Interviewer: The target is a Gfo/Idh/MocA family protein from Alteromonadales: MTRINWGIVSTGRIAALFCQDLAFSANSHLYAVAARQQTDADVFAKQYGAEKAYQGYQALFDDPEVDIVYIATPHNFHFQQAYDALMAGKHVL

The starting nanobody, numbered sequentially along its chain, is: QVQLVESGGGSVQAGGSLRLSCAASGTTYRIKAWGWFRQAPGKEREGVAALDLIIGRTYYADSVKGRFTVSLDNAKNTVYLQMNSLKPEDTALYYCAAKERVKAFEDPFANYDYWGQGTQVTVSA

The two are predicted to dock like this:
């Protein structure tokens, strides 16, 4: 059965709610999370079971194992982050 | 590594139907898209149908749209090509293909990693 690898941008409340919902999807896998600080990414990854924890969003976008990215930052950052993910070849939710 | 095995080819008269199957084995959880391709003698291989599993979308060549349907039995790791209203110009060697990565906006028929051996479809007038 195929497995879709998600990358999560941000480690705030919206990101946490999304990861909780993702756990109910049979074909979705929480693969990676990124935050501005490595410690935030590490804590979030341990809490929700992500395989990778990145400092900085570009490192997540550049991981070839990431299929699709969920952007959970405030709205004023979404366009630039969506653009950067798309330029790296990632699907964006 | 993924291995693909096609089956279900054969000979039919024009207007008939065939269903091709492609069974995958190996690291099948890595497959993110499936494709069916065909090659007639002396012609370039062309994409026929594709299934993108990341966005859940199917794609068809204009020449087969409305007549062919791609589907997946995910539990069996098997993709199908239902071919209806067959024409002599559909005569070709049909290949199954799979890829492990799909980039946003990528041509649905580009960059396939794994290929089957092919199964012959012959449609007589």
């Amino acid at each position: 059965m195929t497995r879709i690898n998600w990358g999560i941008v941000s480690t705030g409340r919206i990101a946490a709610l999304f990861c909780q919902d993702l756990a109910f999807s049979a074909n979705s896998h929480l693969y990676a999370v990124a935050a501005r600080q490595q410690t935030d990414a590490d804590v979030f990854a341990k809490q929700y079971g992500a395989e990778k924890a990145y400092q900085g969003y570009q490192a997540l976008f550049d991981d070839p194992e990431v299929d699709i990215v969920y952007i959970a930052t405030p709205h004023n950052f979404h366009f630039q982050q969506a653009y950067d993910a798309l330029m790296a070849g990632k699907h964006v939710l | 590594q993924v291995q693909l095995v096609e089956s279900g080819g054969g000979s039919v008269q024009a207007g008939g139907s065939l269903r091709l199957s492609c069974a995958a084995s190996g690291t099948t959880y890595r497959i993110k898209a499936w494709g069916w391709f065909r090659q007639a003698p002396g012609k370039e291989r062309e994409g026929v149908a594709a299934l993108d599993l990341i966005i859940g979308r199917t794609y068809y060549a204009d020449s087969v749209k409305g007549r062919f349907t791609v589907s997946l039995d995910n539990a069996k790791n098997t993709v199908y090509l239902q071919m209806n209203s067959l024409k002599p110009e559909d005569t070709a060697l049909y290949y199954c293909a799979a890829k492990e990565r799909v980039k946003a906006f990528e041509d649905p028929f580009a960059n396939y990693d794994y290929w089957g051996q092919g199964t012959q479809v012959t449609v007589s007038a």

Designer: All the structures and binding outcomes here come from computation, not measurement.

Interviewer: In the first trial, is Tyr29Arg + Ile31Leu + Ala104Ser harmful or helpful to the complex?

Designer: Plainly harmful, as predicted, so the starting design remains the template. In the binder's CDR1, Tyr29 lies against target Arg3 and shares a backbone hydrogen bond with it. Arg29 loses both and brings like charges together, a plausible cause. Leu31 keeps the backbone bond to target Thr2, while Ser104 in CDR3 adds a bond to target Lys90's backbone.

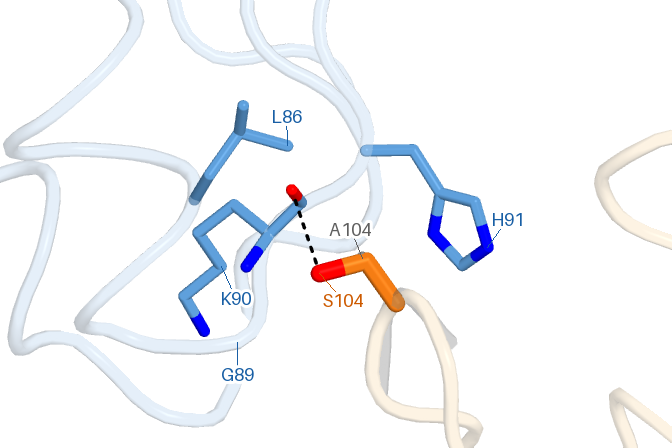
Ala104Ser near target Gly89, Lys90 and His91, with the old side chain gray, the new one orange and target residues blue. Throughout, dashed lines are the polar contacts of just the one model drawn; some don't hold up in repeat predictions, and the text doesn't count them.

Interviewer: Is the Asp52Asn + Lys103Arg + Ala104Phe variant a stronger binder than the template?

Designer: Yes, it is predicted to be stronger and becomes the template. In CDR2, Asp52 only grazes target His91, whereas neutral Asn52 hydrogen-bonds to it. In CDR3, Arg103 adds a bond to target Ala88's backbone, and Phe104's ring reaches the hydrophobic target Leu86. Any of these could contribute.

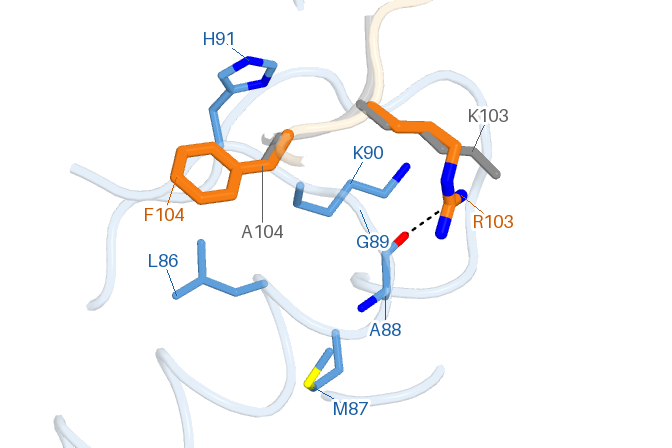
Ala104Phe and Lys103Arg beside target Leu86, Ala88, Gly89 and His91.

Interviewer: What does Lys32Arg + Arg103Thr do to affinity?

Designer: It sharply reduces predicted affinity, and the template stays. Arg32 in CDR1 keeps lysine's salt bridge to target Asp67 and also reaches target Arg3 and Ile4. But binder Tyr29 and Asn77 lose their bonds to target Arg3 and Met1, while binder Thr28 gains one to target Thr2, suggesting that this region shifts. The shorter Thr103 also gives up the bond to target Ala88.

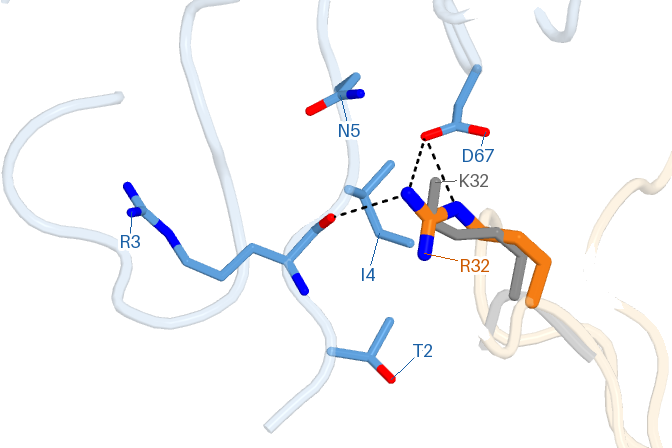
Lys32Arg with target Arg3, Ile4 and Asp67.

Interviewer: Is Lys32Arg + Ile54Leu + Phe104Ile likely to harm binding?

Designer: Yes, the prediction is severe harm, so none is kept. No reliable bound arrangement emerges, leaving no new contacts to read. In the template, CDR2's Ile54 nestles against target Ile4, Asp67, Ile68 and His91, and Phe104 covers target Leu86 and His91. Both replacements stay hydrophobic but change shape.

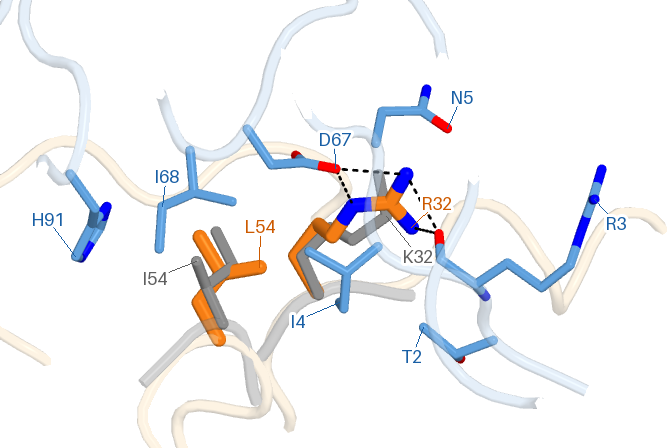
Lys32Arg and Ile54Leu near target Ile4, Asp67, Ile68 and His91.

Interviewer: After Ile54Phe + Arg101Phe, does the binder attach better?

Designer: No, it is expected to attach far less well, with no trustworthy placement, and the pair is dropped. Phenylalanine cannot reproduce the salt bridge from CDR3's Arg101 to target Glu65, and a ring at binder position 54 may be too bulky.

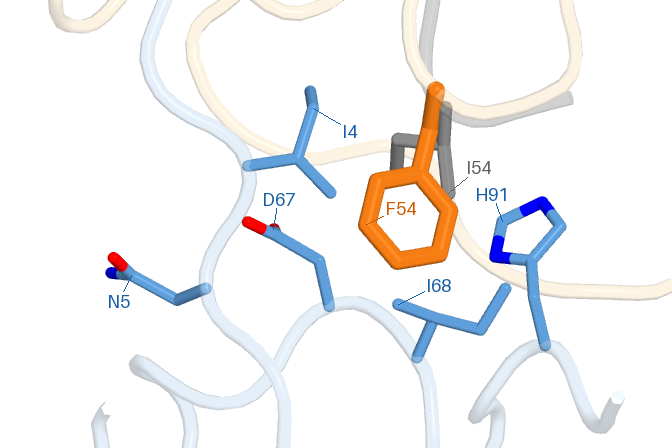
Ile54Phe laid onto the earlier design's pose, near target Ile4, Asp67, Ile68 and His91.

Interviewer: Does Ile54Leu + Val102Ile help or hurt the complex?

Designer: It hurts badly in the prediction, and the template stands. Binder Ile54 and Val102 both touch target His91. Moving a branch on one and adding a carbon to the other might spoil a close fit, but the modelled complex is too uncertain to show it.

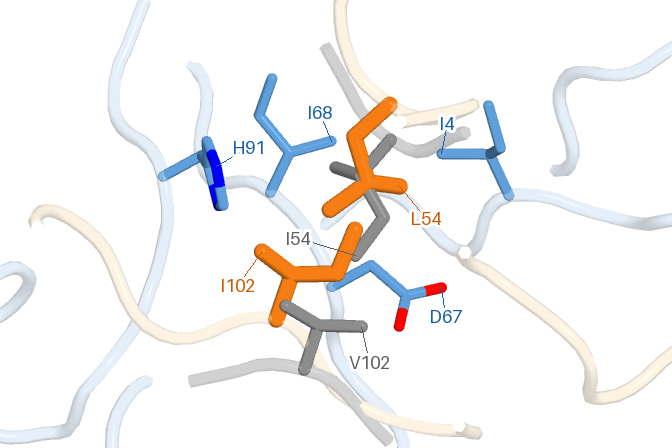
Ile54Leu and Val102Ile around target His91, with Asp67 and Ile68.

Interviewer: Does Ile54Leu + Arg103Thr make a stronger binder?

Designer: No, a much weaker one is predicted, without a dependable binding position, so it is set aside. Binder Arg103's bond to target Ala88 is probably beyond threonine's reach. Both swaps have appeared in earlier losses, so I can't divide the blame.

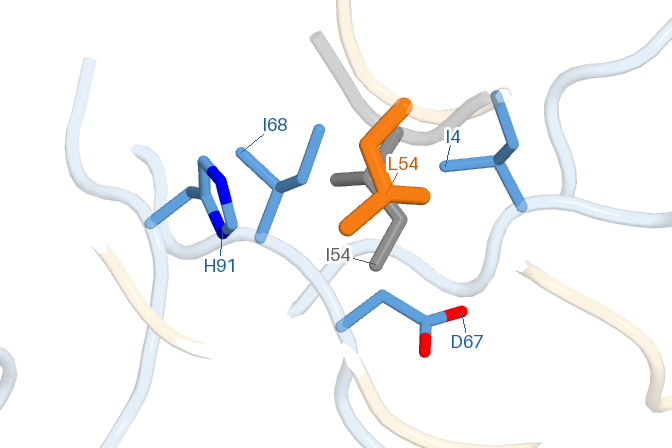
Ile54Leu beside target Ile4, Asp67, Ile68 and His91.

Interviewer: How does Ile54Leu + Arg101Gly affect affinity?

Designer: Computed affinity falls steeply, the binder has no convincing placement, and the template is unchanged. Glycine removes the side chain that meets target Pro64 and Glu65, and may loosen CDR3. Still, Ile54Leu has now fared badly with several different partners, which suggests that isoleucine's shape matters.

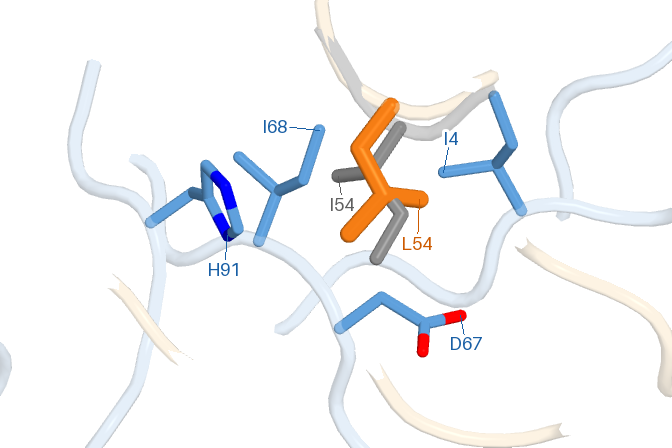
Ile54Leu with target Ile4, Asp67, Ile68 and His91.

Interviewer: Would you expect Leu53Val + Phe104Ser to harm binding?

Designer: No, it is predicted to be beneficial, and this is the new template. Val53 in CDR2 keeps leucine's contact with target Thr2, and binder Lys32 and framework Asn74 gain contacts there, although binder Ile54 leaves target Ile4. Ser104 trades the ring's hydrophobic contacts for hydrogen bonds to the backbones of target Leu86 and Lys90. A small hydroxyl group seems to suit that exposed backbone, so serine may not have caused the first trial's loss, though neither swap is isolated here.

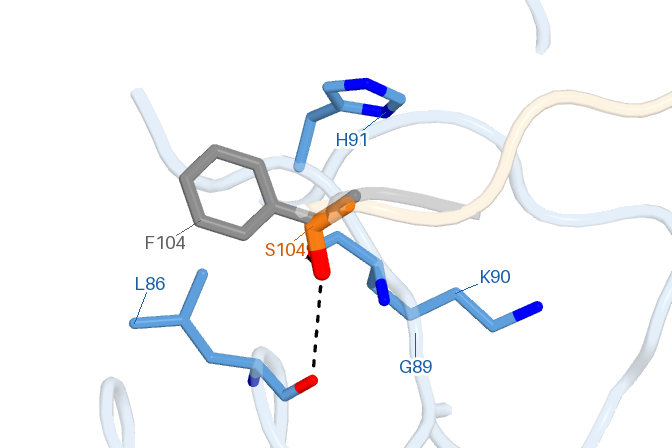
Phe104Ser beside target Leu86, Gly89, Lys90 and His91.

Interviewer: With Tyr29Gln + Trp34Val, is attachment better than before?

Designer: No, it is modelled as plainly worse, and neither is adopted. Gln29 keeps the backbone bond to target Arg3 and adds one to target Met1. Binder Trp34 has no steady target contact, but with valine there, Met1 lies against binder Ala24, Ile31 and Leu72. Binder Lys32, Asn74 and Asn77 lose contacts with the target's Met1 and Thr2. Removing the large ring may reshape the surface holding that end of the chain.

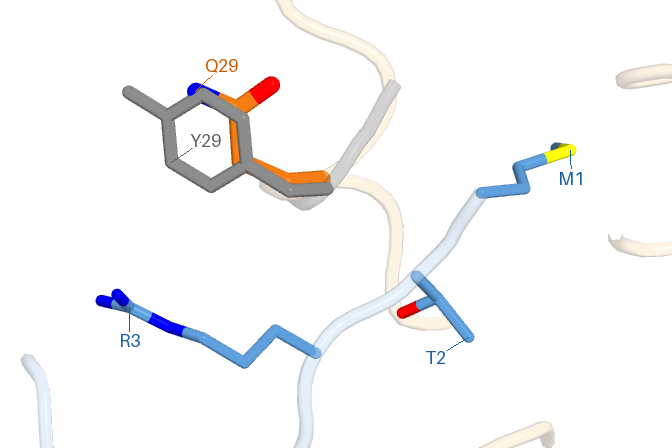
Tyr29Gln next to target Met1, Thr2 and Arg3.

Interviewer: Is Val53Thr + Val102Ile helpful or harmful?

Designer: Very harmful, by prediction, so the template holds. Thr53 still touches target Thr2 and Ile102 still touches target His91; only binder Lys32's contact with Thr2 disappears. The contacts don't explain so large a drop.

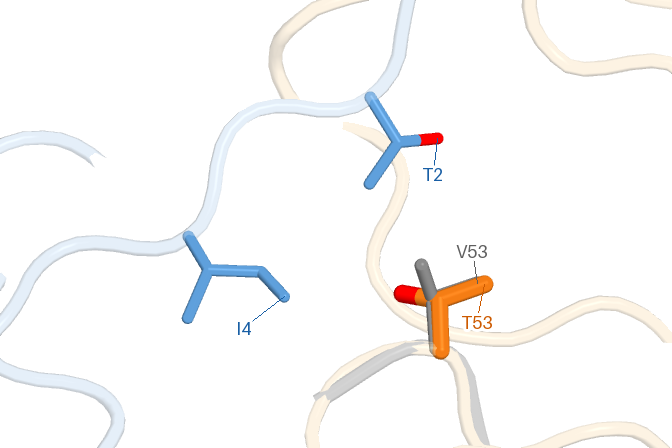
Val53Thr near target Thr2 and Ile4.

Interviewer: Is the Asn52Ala + Phe105Ile variant stronger than the template?

Designer: No, it is computed to be far weaker and is discarded. Ala52 cannot make asparagine's hydrogen bond to target His91. In CDR3, Ile105 loses phenylalanine's contact with target Leu86, and binder Ser104 loses its bond to that residue too. Binder Ile54 regains target Ile4, apparently without compensating.

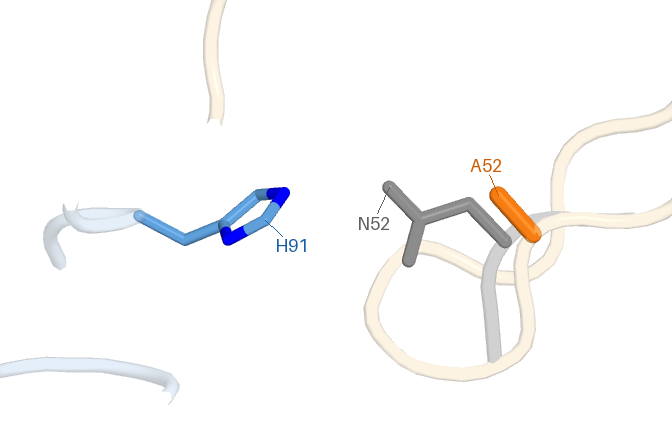
Asn52Ala beside target His91.

Interviewer: What happens to affinity with Tyr29Gln + Phe105Asp?

Designer: Predicted affinity plainly rises, and both swaps enter the template. Gln29 keeps the backbone bond to target Arg3 without tyrosine's side-chain contact. Asp105 makes no steady target contact, and binder Ser104 again loses its bond to target Leu86, so the contacts don't explain the gain. They do suggest that Leu86 is dispensable, pointing to Asn52Ala in the previous trial. Likewise, Trp34Val now looks the likelier problem in the earlier Tyr29Gln pair.

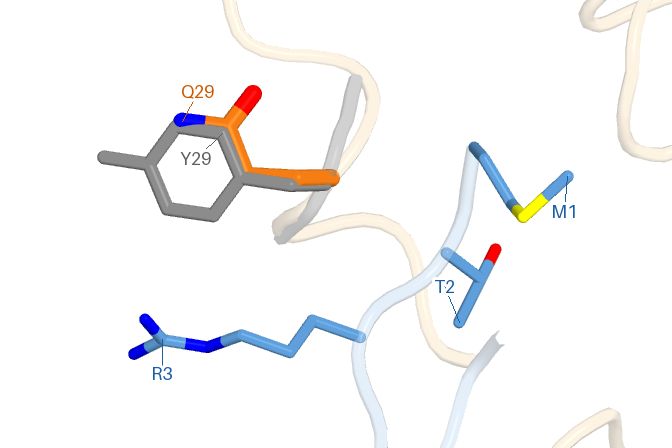
Tyr29Gln with target Met1, Thr2 and Arg3.

Interviewer: Is Thr28Tyr + Asn52Lys + Arg103Glu likely to be harmful?

Designer: Yes, heavily so in the prediction, which finds no credible complex, and the template stays. CDR1's Thr28 only brushes target Met1 and Thr2, but the other swaps replace hydrogen-bonding partners of target His91 and Ala88. Lysine is longer than asparagine and charged, and glutamate cannot donate a bond to a backbone carbonyl as arginine can.

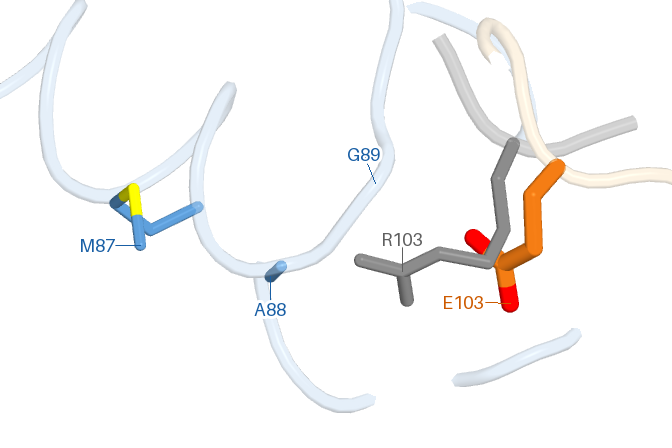
Arg103Glu near target Met87, Ala88 and Gly89.

Interviewer: Does the binder hold on better after Ile31Thr + Ile54Pro + Ser104Thr?

Designer: No, it is predicted to hold far less well, with its position unresolved, so nothing carries forward. Binder Ile31 bonds to target Thr2 through its backbone, which threonine could also do. Proline replaces Ile54's fitted side chain and constrains CDR2, while Thr104 adds a branch beside target Gly89 and Lys90. The effects can't be separated.

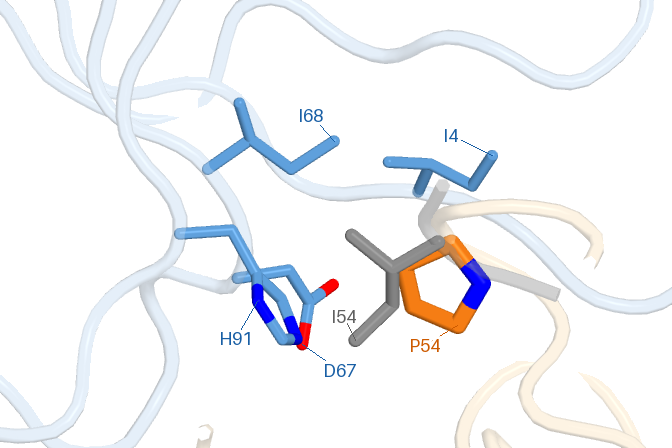
Ile54Pro near target Ile4, Asp67, Ile68 and His91.

Interviewer: Is Val53Ile + Ser104His bad or good for the complex?

Designer: Plainly bad, as modelled, and the template is retained. His104 touches target Leu86, Gly89, Lys90 and His91, but exchanges serine's bond to Lys90's backbone for one to Leu86's. Ile53 still meets target Thr2, while binder Lys32 no longer does. A broader contact surface doesn't guarantee a better prediction.

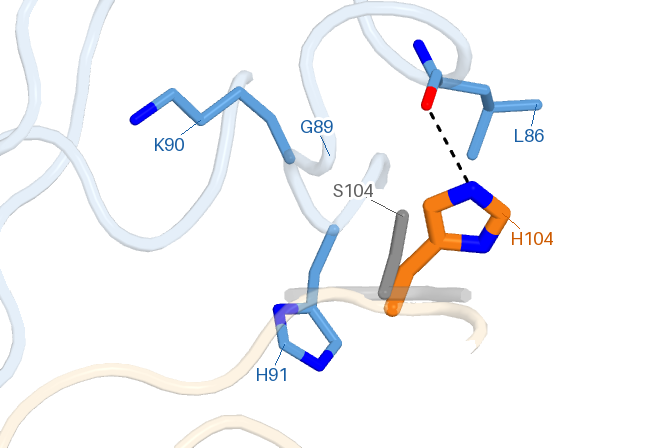
Ser104His among target Leu86, Gly89, Lys90 and His91.

Interviewer: Does Ile31Trp + Ile54Phe bind more strongly than the template?

Designer: No, it is predicted to bind far more weakly, lacks a reliable bound arrangement and is rejected. The large rings may crowd the binder's approach to target Thr2 and to the patch of Asp67, Ile68 and His91.

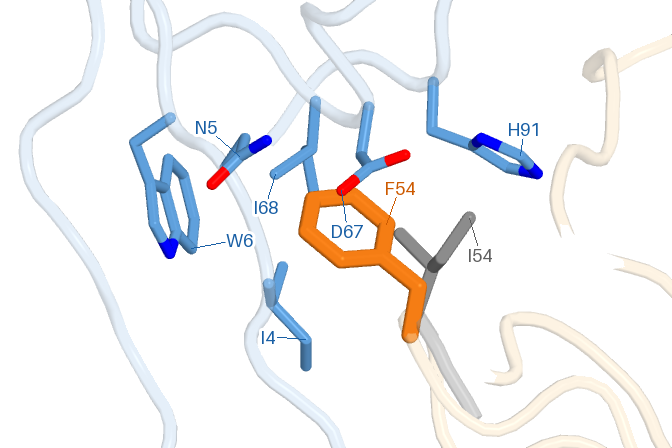
Ile54Phe laid onto the earlier design's pose, beside target Asp67, Ile68 and His91.

Interviewer: Which design is best overall?

Designer: The template carrying Tyr29Gln + Asp52Asn + Leu53Val + Lys103Arg + Ala104Ser + Phe105Asp. It is predicted to bind far better than the start, with a confidently modelled interface. Its sequence is: QVQLVESGGGSVQAGGSLRLSCAASGTTQRIKAWGWFRQAPGKEREGVAALNVIIGRTYYADSVKGRFTVSLDNAKNTVYLQMNSLKPEDTALYYCAAKERVRSDEDPFANYDYWGQGTQVTVSA

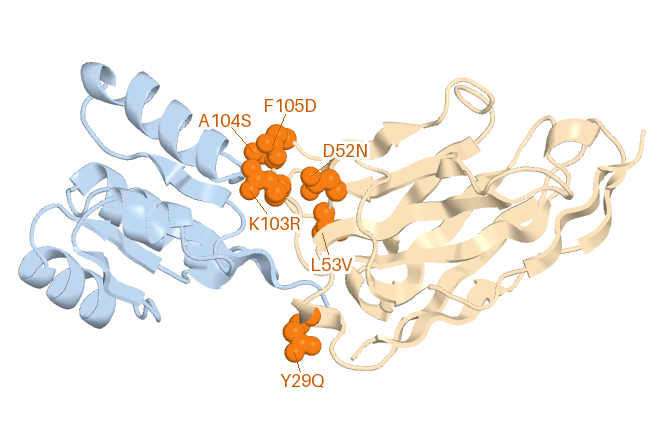
The whole final complex, with the target pale blue, the binder pale orange and side chains that differ from the start as orange spheres.

Interviewer: What does this target want from a binder?

Designer: The predictions favor a close fit around target His91, with hydrogen-bonding Asn52 and aliphatic Ile54, Ile55 and Val102 on the binder. Every replacement of Ile54 fares badly, though always alongside other swaps.

They favor positive side chains facing the target's acids: binder Arg30 and Arg101 for Glu65, and Lys32 for Asp67. The target's backbone from Ala88 to Lys90 suits hydrogen-bond donors, a long arginine at binder position 103 and a small serine at 104. Target Met1 to Arg3 is held by the backbones of binder Gln29 and Ile31, by compact Val53, and by framework Asn74 and Asn77. Binder position 105 needs no hydrophobic contact.

With the caution that all swaps come in groups, the predictions argue against a positive charge facing target Arg3 from binder position 29, and against shrinking binder Trp34 or replacing Asn52, Arg101 or Arg103. Even conservative swaps such as Lys32Arg, Ile54Leu and Val102Ile appear only in designs predicted to bind far worse.